The target was the probable Brix domain-containing ribosomal biogenesis protein from the TACK group.

Target sequence: MIIFTTSRYPSQRTRSFIKDLCRVIPGAIKVNRGKSSIIDLSERAIRLGASKLVIIDQIKGNPSRMRFFDVAKTPPEPNPRSILFSGVALRREITEKRVPKVETIEIAFSDDNMKELSNLLGEGMGISVLECPIKTEELGKMDSDVVLFVHLNKRPAISFFLTDPVEELGPRIYIKGVAYLFDRDRDKA

Starting minibinder sequence: QRPLMAGYSDNPEEGVDLLKFLFEELMKYYNEEERKILRKAFEEAKKELEKLIKKSKGKSAEVTMESKVGNNTIRVVVKIAPNGNVTIDIYVLN

All structures and binding outcomes described here were computed, and no affinity was measured by experiment.

## Round 1: D10L

Binder D10, a loop residue just past the first strand, lay against target M114. With leucine in its place, the design scored above the starting sequence and became the reference, the running best on which further edits were made.

L10 packed against target P156, and binder N85 gained a hydrogen bond to target N113, although the first strand lost contacts with target Y180 and K176. A nonpolar side chain probably suited the methionine and proline here better than a carboxylate, which is costly to shield from water.

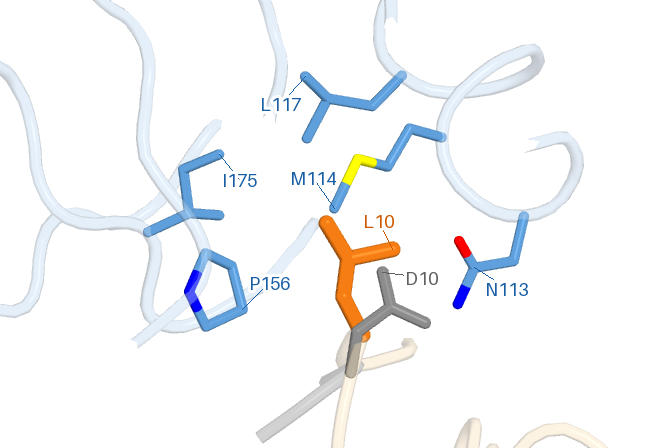
D10L near target M114, L117 and P156, with the old side chain in gray, the new one in orange and target residues in blue. Only one of the repeated predictions is pictured each time, with dashes for its possible hydrogen bonds; only those that persist from model to model count as bonds in the text.

## Round 2: L22F/N85I

L22, in the binder's first helix, only grazed target A179 and L181, while N85, in its fourth strand, hydrogen-bonded to target N113. Predicted affinity rose with L22F/N85I, and both edits were carried forward.

F22 rested on target A179 and I85 on target N113. Binder L10 now reached target M114, and binder S9 and N83 gained hydrogen bonds to target K176 and N113, respectively. The aromatic ring may have filled space that leucine left open, but the two edits' contributions could not be separated.

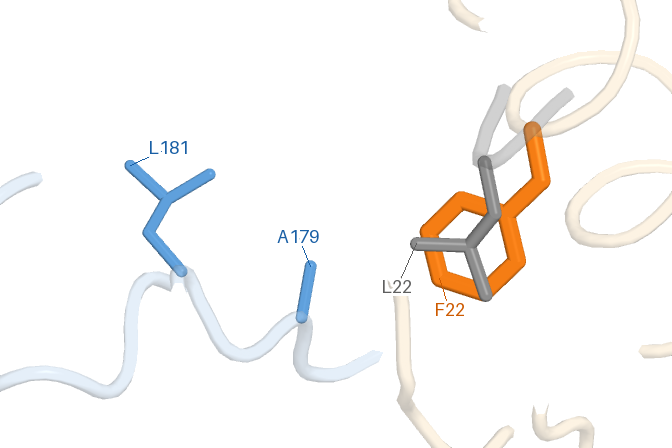
L22F beside target A179 and L181.

## Round 3: N11Y/D17W

Two small polar binder residues became aromatics: N11, which touched target P156 from a loop, and D17, which touched target K176 from the first helix. The variant scored far below the reference.

Each ring kept the same partner, but nearby binder residues S9, L10 and E14 all lost contacts. The added bulk may have disturbed their fit, and removing an acid beside a target lysine may also have been costly.

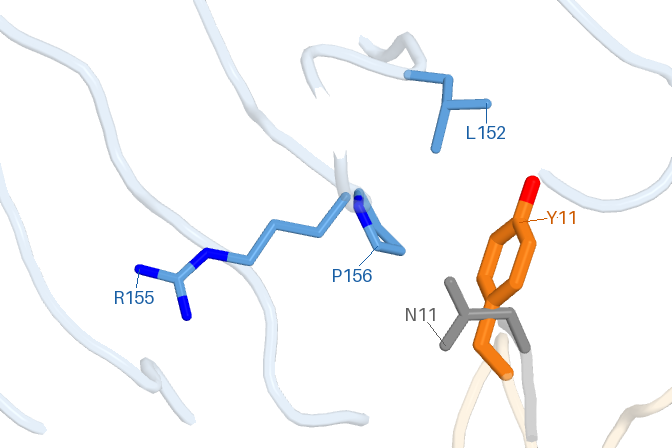
N11Y with target L152, R155 and P156.

## Round 4: G7V

G7, in the binder's first strand, made only light contact with target V178, A179 and Y180. Substituting valine gave a much poorer predicted binder.

The variant could not be placed reliably on the target. In the reference, the binder residues flanking G7 paired with the target strand through backbone hydrogen bonds, so this close approach probably left no room for a side chain.

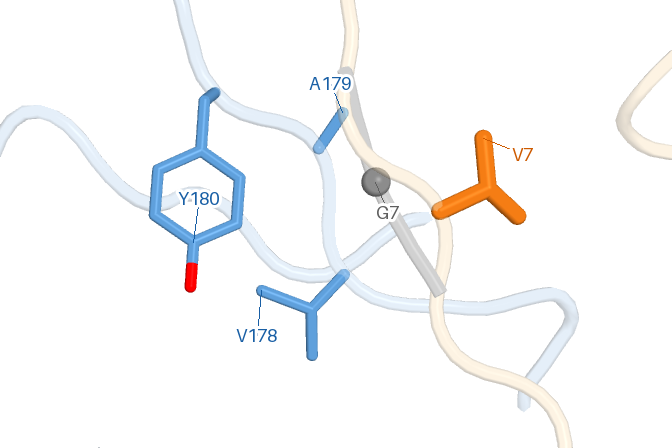
G7V, laid onto the reference pose, beside target V178, A179 and Y180.

## Round 5: F21L/I85N

Binder F21, in the first helix, lay against target L84, and binder I85 against target N113. When the first was shortened to leucine and the second returned to asparagine, predicted affinity fell sharply.

L21 still reached target L84, but N85 hardly met target N113, and binder N83 lost its backbone hydrogen bond to that residue. Reduced packing at either edited site could have been responsible.

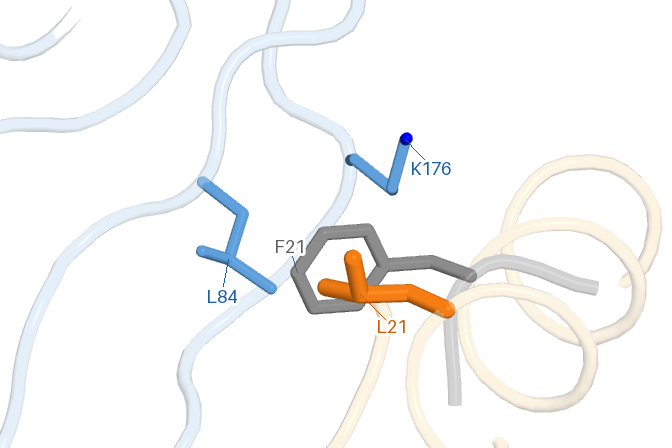
F21L near target L84 and K176.

## Round 6: G7L/I85T

Leucine replaced binder G7, which skimmed target V178 to Y180, and threonine replaced binder I85, which leaned on target N113. The result was far inferior by the score.

Again no dependable binding arrangement emerged. The threonine may have contributed, but valine alone at binder position 7 had produced the same result, making crowding at the paired strands the simpler explanation.

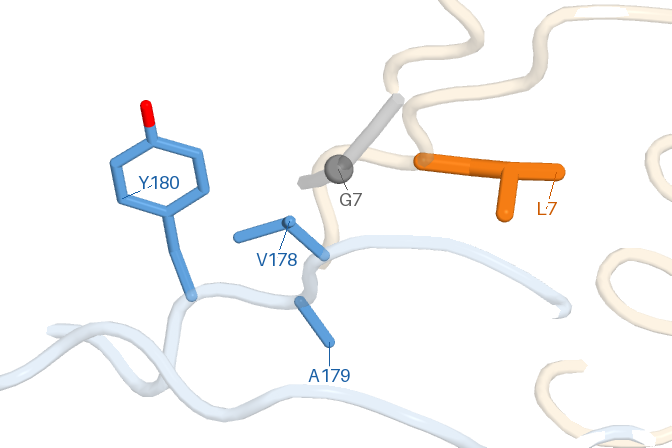
G7L, superimposed on the reference pose, with target V178, A179 and Y180.

## Round 7: R2W/N83H

This pair altered two binder loops. R2 touched target F182 and formed a salt bridge with target D183, while N83 met target N113 through packing and a backbone hydrogen bond. The variant scored about level with the reference, and neither edit was kept.

W2 found no lasting partner. H83 stayed against target N113 without the hydrogen bond, and binder E14 gained one to target S86. The lost interactions were apparently either minor or offset.

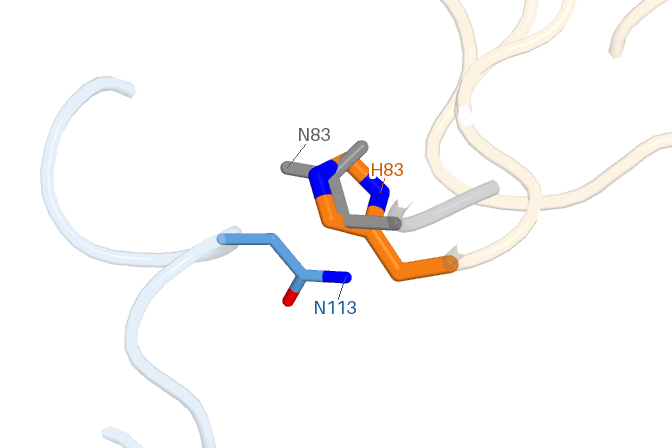
N83H next to target N113.

## Round 8: R2S

Binder R2, the partner of target F182 and D183, was next changed on its own, to serine. Predicted affinity was essentially unchanged, and the reference stood.

S2 made no persistent contact with the target. The salt bridge therefore seemed to be worth little, as is common near a flexible chain end, where water competes for both charges.

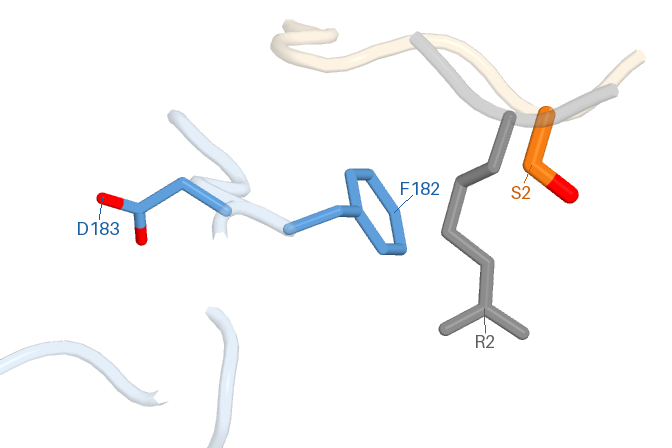
R2S near target F182 and D183.

## Round 9: R2Y/M5I

Tyrosine replaced binder R2 beside target F182 and D183, and isoleucine replaced binder M5, a first-strand residue that brushed target Y180 and F182. This design was a better predicted binder and became the new reference.

Y2 had no stable contact and I5 scarcely reached target F182, so the edited residues' own contacts did not explain the gain. Elsewhere, binder D17 formed a salt bridge with target K176, binder L18 packed against the same lysine, and binder F21 reached target I59, while binder S9 lost its hydrogen bond. Isoleucine favors strand conformations and may have helped to seat the binder. The earlier neutral results at position 2 also pointed toward M5I, although it was never tested alone.

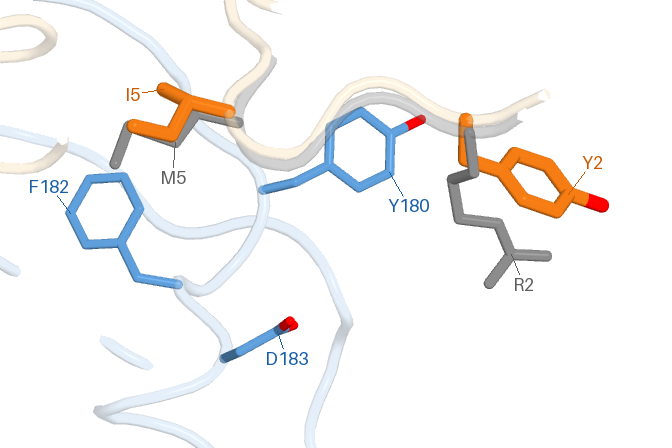
M5I and R2Y with target Y180, F182 and D183.

## Round 10: S9Y/E25Q

S9, at the end of the binder's first strand, lightly touched target K176 and G177. Binder E25, in the first helix, lay on target F182, close to the like charge of target D185. With S9Y/E25Q, predicted affinity dropped steeply.

No trustworthy pose remained from which to read contacts. A tyrosine may have been too large for the end of the paired strand, though a cost from the glutamine could not be excluded.

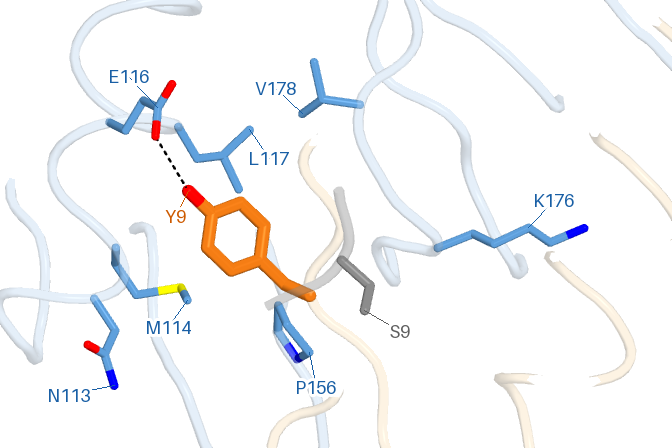
S9Y among target M114, L117, P156, K176 and V178.

## Round 11: E25F

A single edit to phenylalanine removed the charge of binder E25, which sat against target F182 and near target D185. The design scored well below the reference, a large loss.

F25 packed against target L181 instead. The binder's first strand gained contacts, but binder F21 and F22 both lost target F182, and F21 also lost target I59. Any relief of charge repulsion was probably outweighed by disruption of this aromatic cluster.

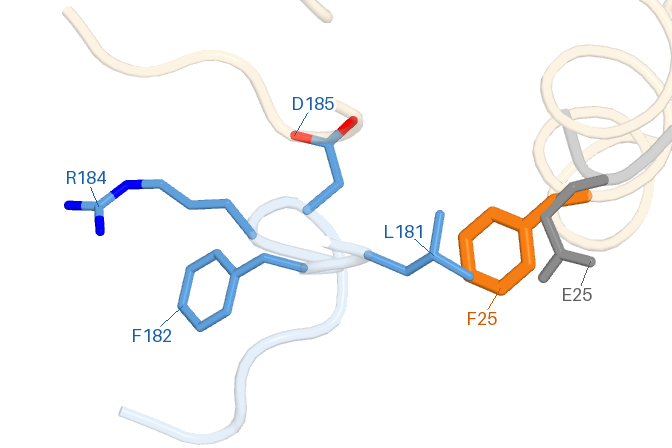
E25F beside target L181, F182, R184 and D185.

## Round 12: N11L/E14D

Binder N11 in the loop and E14 in the first helix both touched target P156. Changing them to leucine and aspartate made a poorer predicted binder.

L11 contacted target R155 and P156, while D14 formed a salt bridge with target R155 and touched target K176. The binder shifted, however, losing the D17 salt bridge and L18 packing at target K176, along with the contact between its F21 and target I59. The new ion pair seemed to come at the expense of a better helix position.

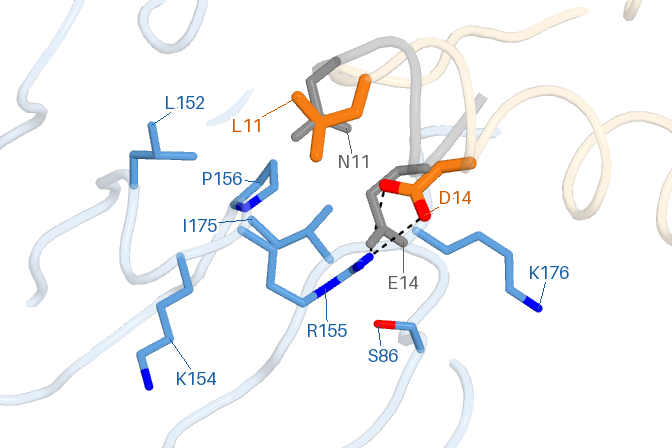
E14D and N11L with target S86, R155, P156 and K176.

## Round 13: F22W

Binder F22, which rested against target A179 and F182, was enlarged to tryptophan. Predicted affinity fell.

W22 kept target A179 and reached target L84, but binder positions 21, 22 and 25 all lost target F182, and the salt bridge from binder D17 disappeared. The indole was probably too large to fit without displacing its neighbors.

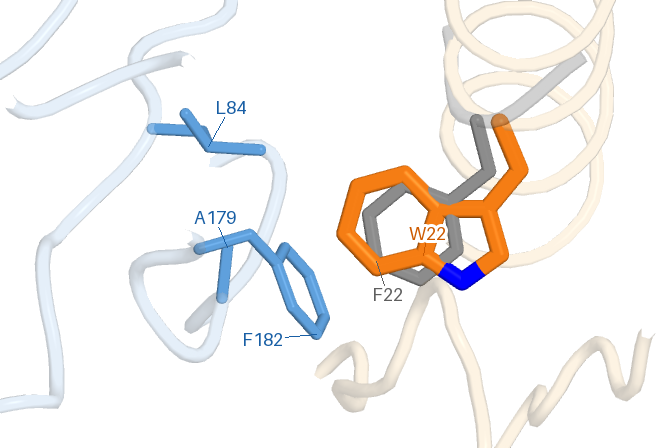
F22W near target L84, A179 and F182.

## Round 14: N11D/Y29L

Binder N11 touched target P156, and binder Y29, at the far end of the first helix, lay along target R184. The N11D/Y29L variant was inferior to the reference by the score.

D11 retained the proline contact, but L29 only brushed the arginine, and binder F21 lost target I59, K176 and F182. A tyrosine ring offers arginine a broad surface that leucine lacks, which may explain the decline, although the new charge at position 11 could also have mattered.

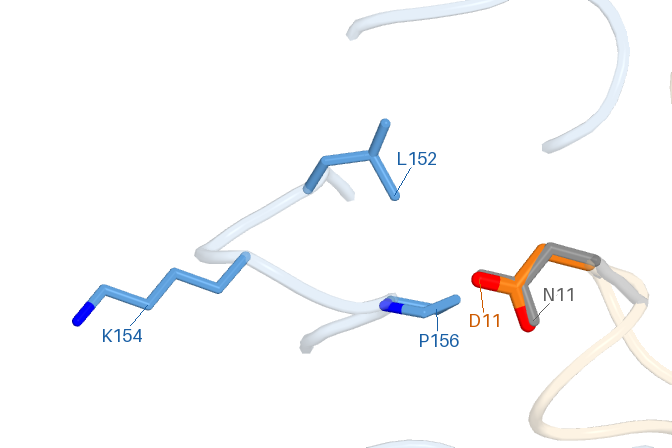
N11D with target L152, K154 and P156.

## Round 15: A6W

A6, in the binder's first strand, was hydrogen-bonded backbone to backbone with target Y180. A tryptophan here scored far below the reference.

W6 preserved that bond and added packing against target Y180, yet the binder moved. Its N11 and E14 left target P156, and its L18 left target K176. Accommodating the large ring apparently cost more across the interface than it gained locally.

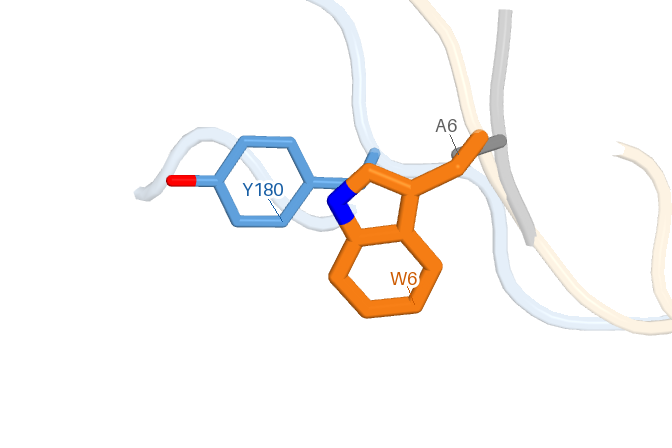
A6W beside target Y180.

## Round 16: Y8K/E14D

Binder Y8 packed against target E116 and V178 and paired with the V178 backbone, while binder E14 touched target P156. Replacing them with lysine and aspartate lowered predicted affinity greatly.

K8 kept the backbone bond and formed a salt bridge with target E116, and D14 formed another with target R155. As in round 12, which shared E14D, binder D17, L18 and F21 lost contacts. The aspartate may thus have drawn the helix out of place, with loss of the tyrosine's packing a possible further cost.

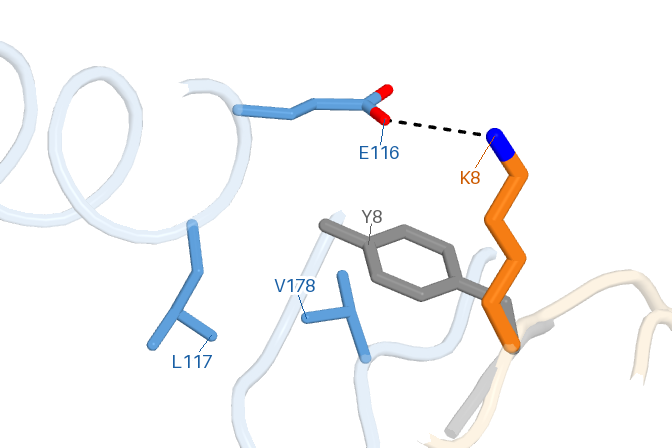
Y8K near target E116, L117 and V178.

## Round 17: N83Y/I85L

Binder N83 and I85 both lay against target N113, with N83 also making a backbone hydrogen bond to it. The design carrying tyrosine and leucine at these positions scored below the reference.

Neither new residue did more than graze target N113. Binder Y8 and S9 gained hydrogen bonds to the target backbone, but binder F21 and F22 lost target F182. The previous pair probably matched the shape of this edge better, though neither edit was isolated.

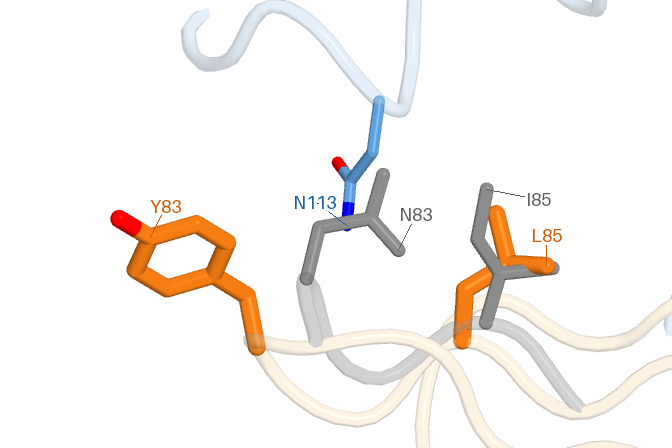
N83Y and I85L next to target N113.

## What the predictions favored

The best design was that of round 9, which carried R2Y/M5I/D10L/L22F/N85I. It scored far above the start and had a confidently modelled interface.

Final sequence: QYPLIAGYSLNPEEGVDLLKFFFEELMKYYNEEERKILRKAFEEAKKELEKLIKKSKGKSAEVTMESKVGNNTIRVVVKIAPNGIVTIDIYVLN

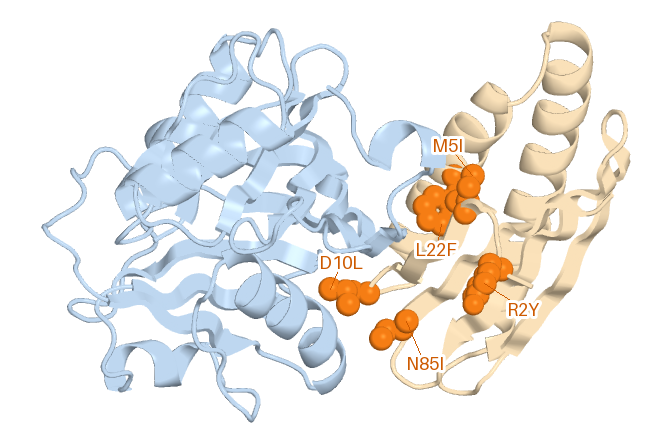
The final complex, with the target in pale blue, the binder in pale orange and side chains that differ from the start as orange spheres.

The predictions favored a binder strand paired closely with the target, through backbone bonds from binder A6 to target Y180 and from binder Y8 to target V178. That strand did best with a small residue at position 6 and glycine at 7. Evidence from paired edits also supported tyrosine at 8, serine at 9 and isoleucine at 5. In the following loop, leucine at 10 suited target M114 and P156 better than aspartate did.

Along the binder helix, the preferred arrangement placed D17 and L18 against target K176, phenylalanines at 21 and 22 over the nonpolar patch of target I59, L84, A179 and F182, glutamate at 25 on target F182, and tyrosine at 29 along target R184. Binder N83 and I85 covered target N113, whereas binder position 2 tolerated varied side chains.

The predictions disfavored added bulk at binder positions 6 and 7, tryptophan at 22 and phenylalanine at 25. New salt bridges and larger rings brought no net benefit when the helix lost its existing contacts with the target.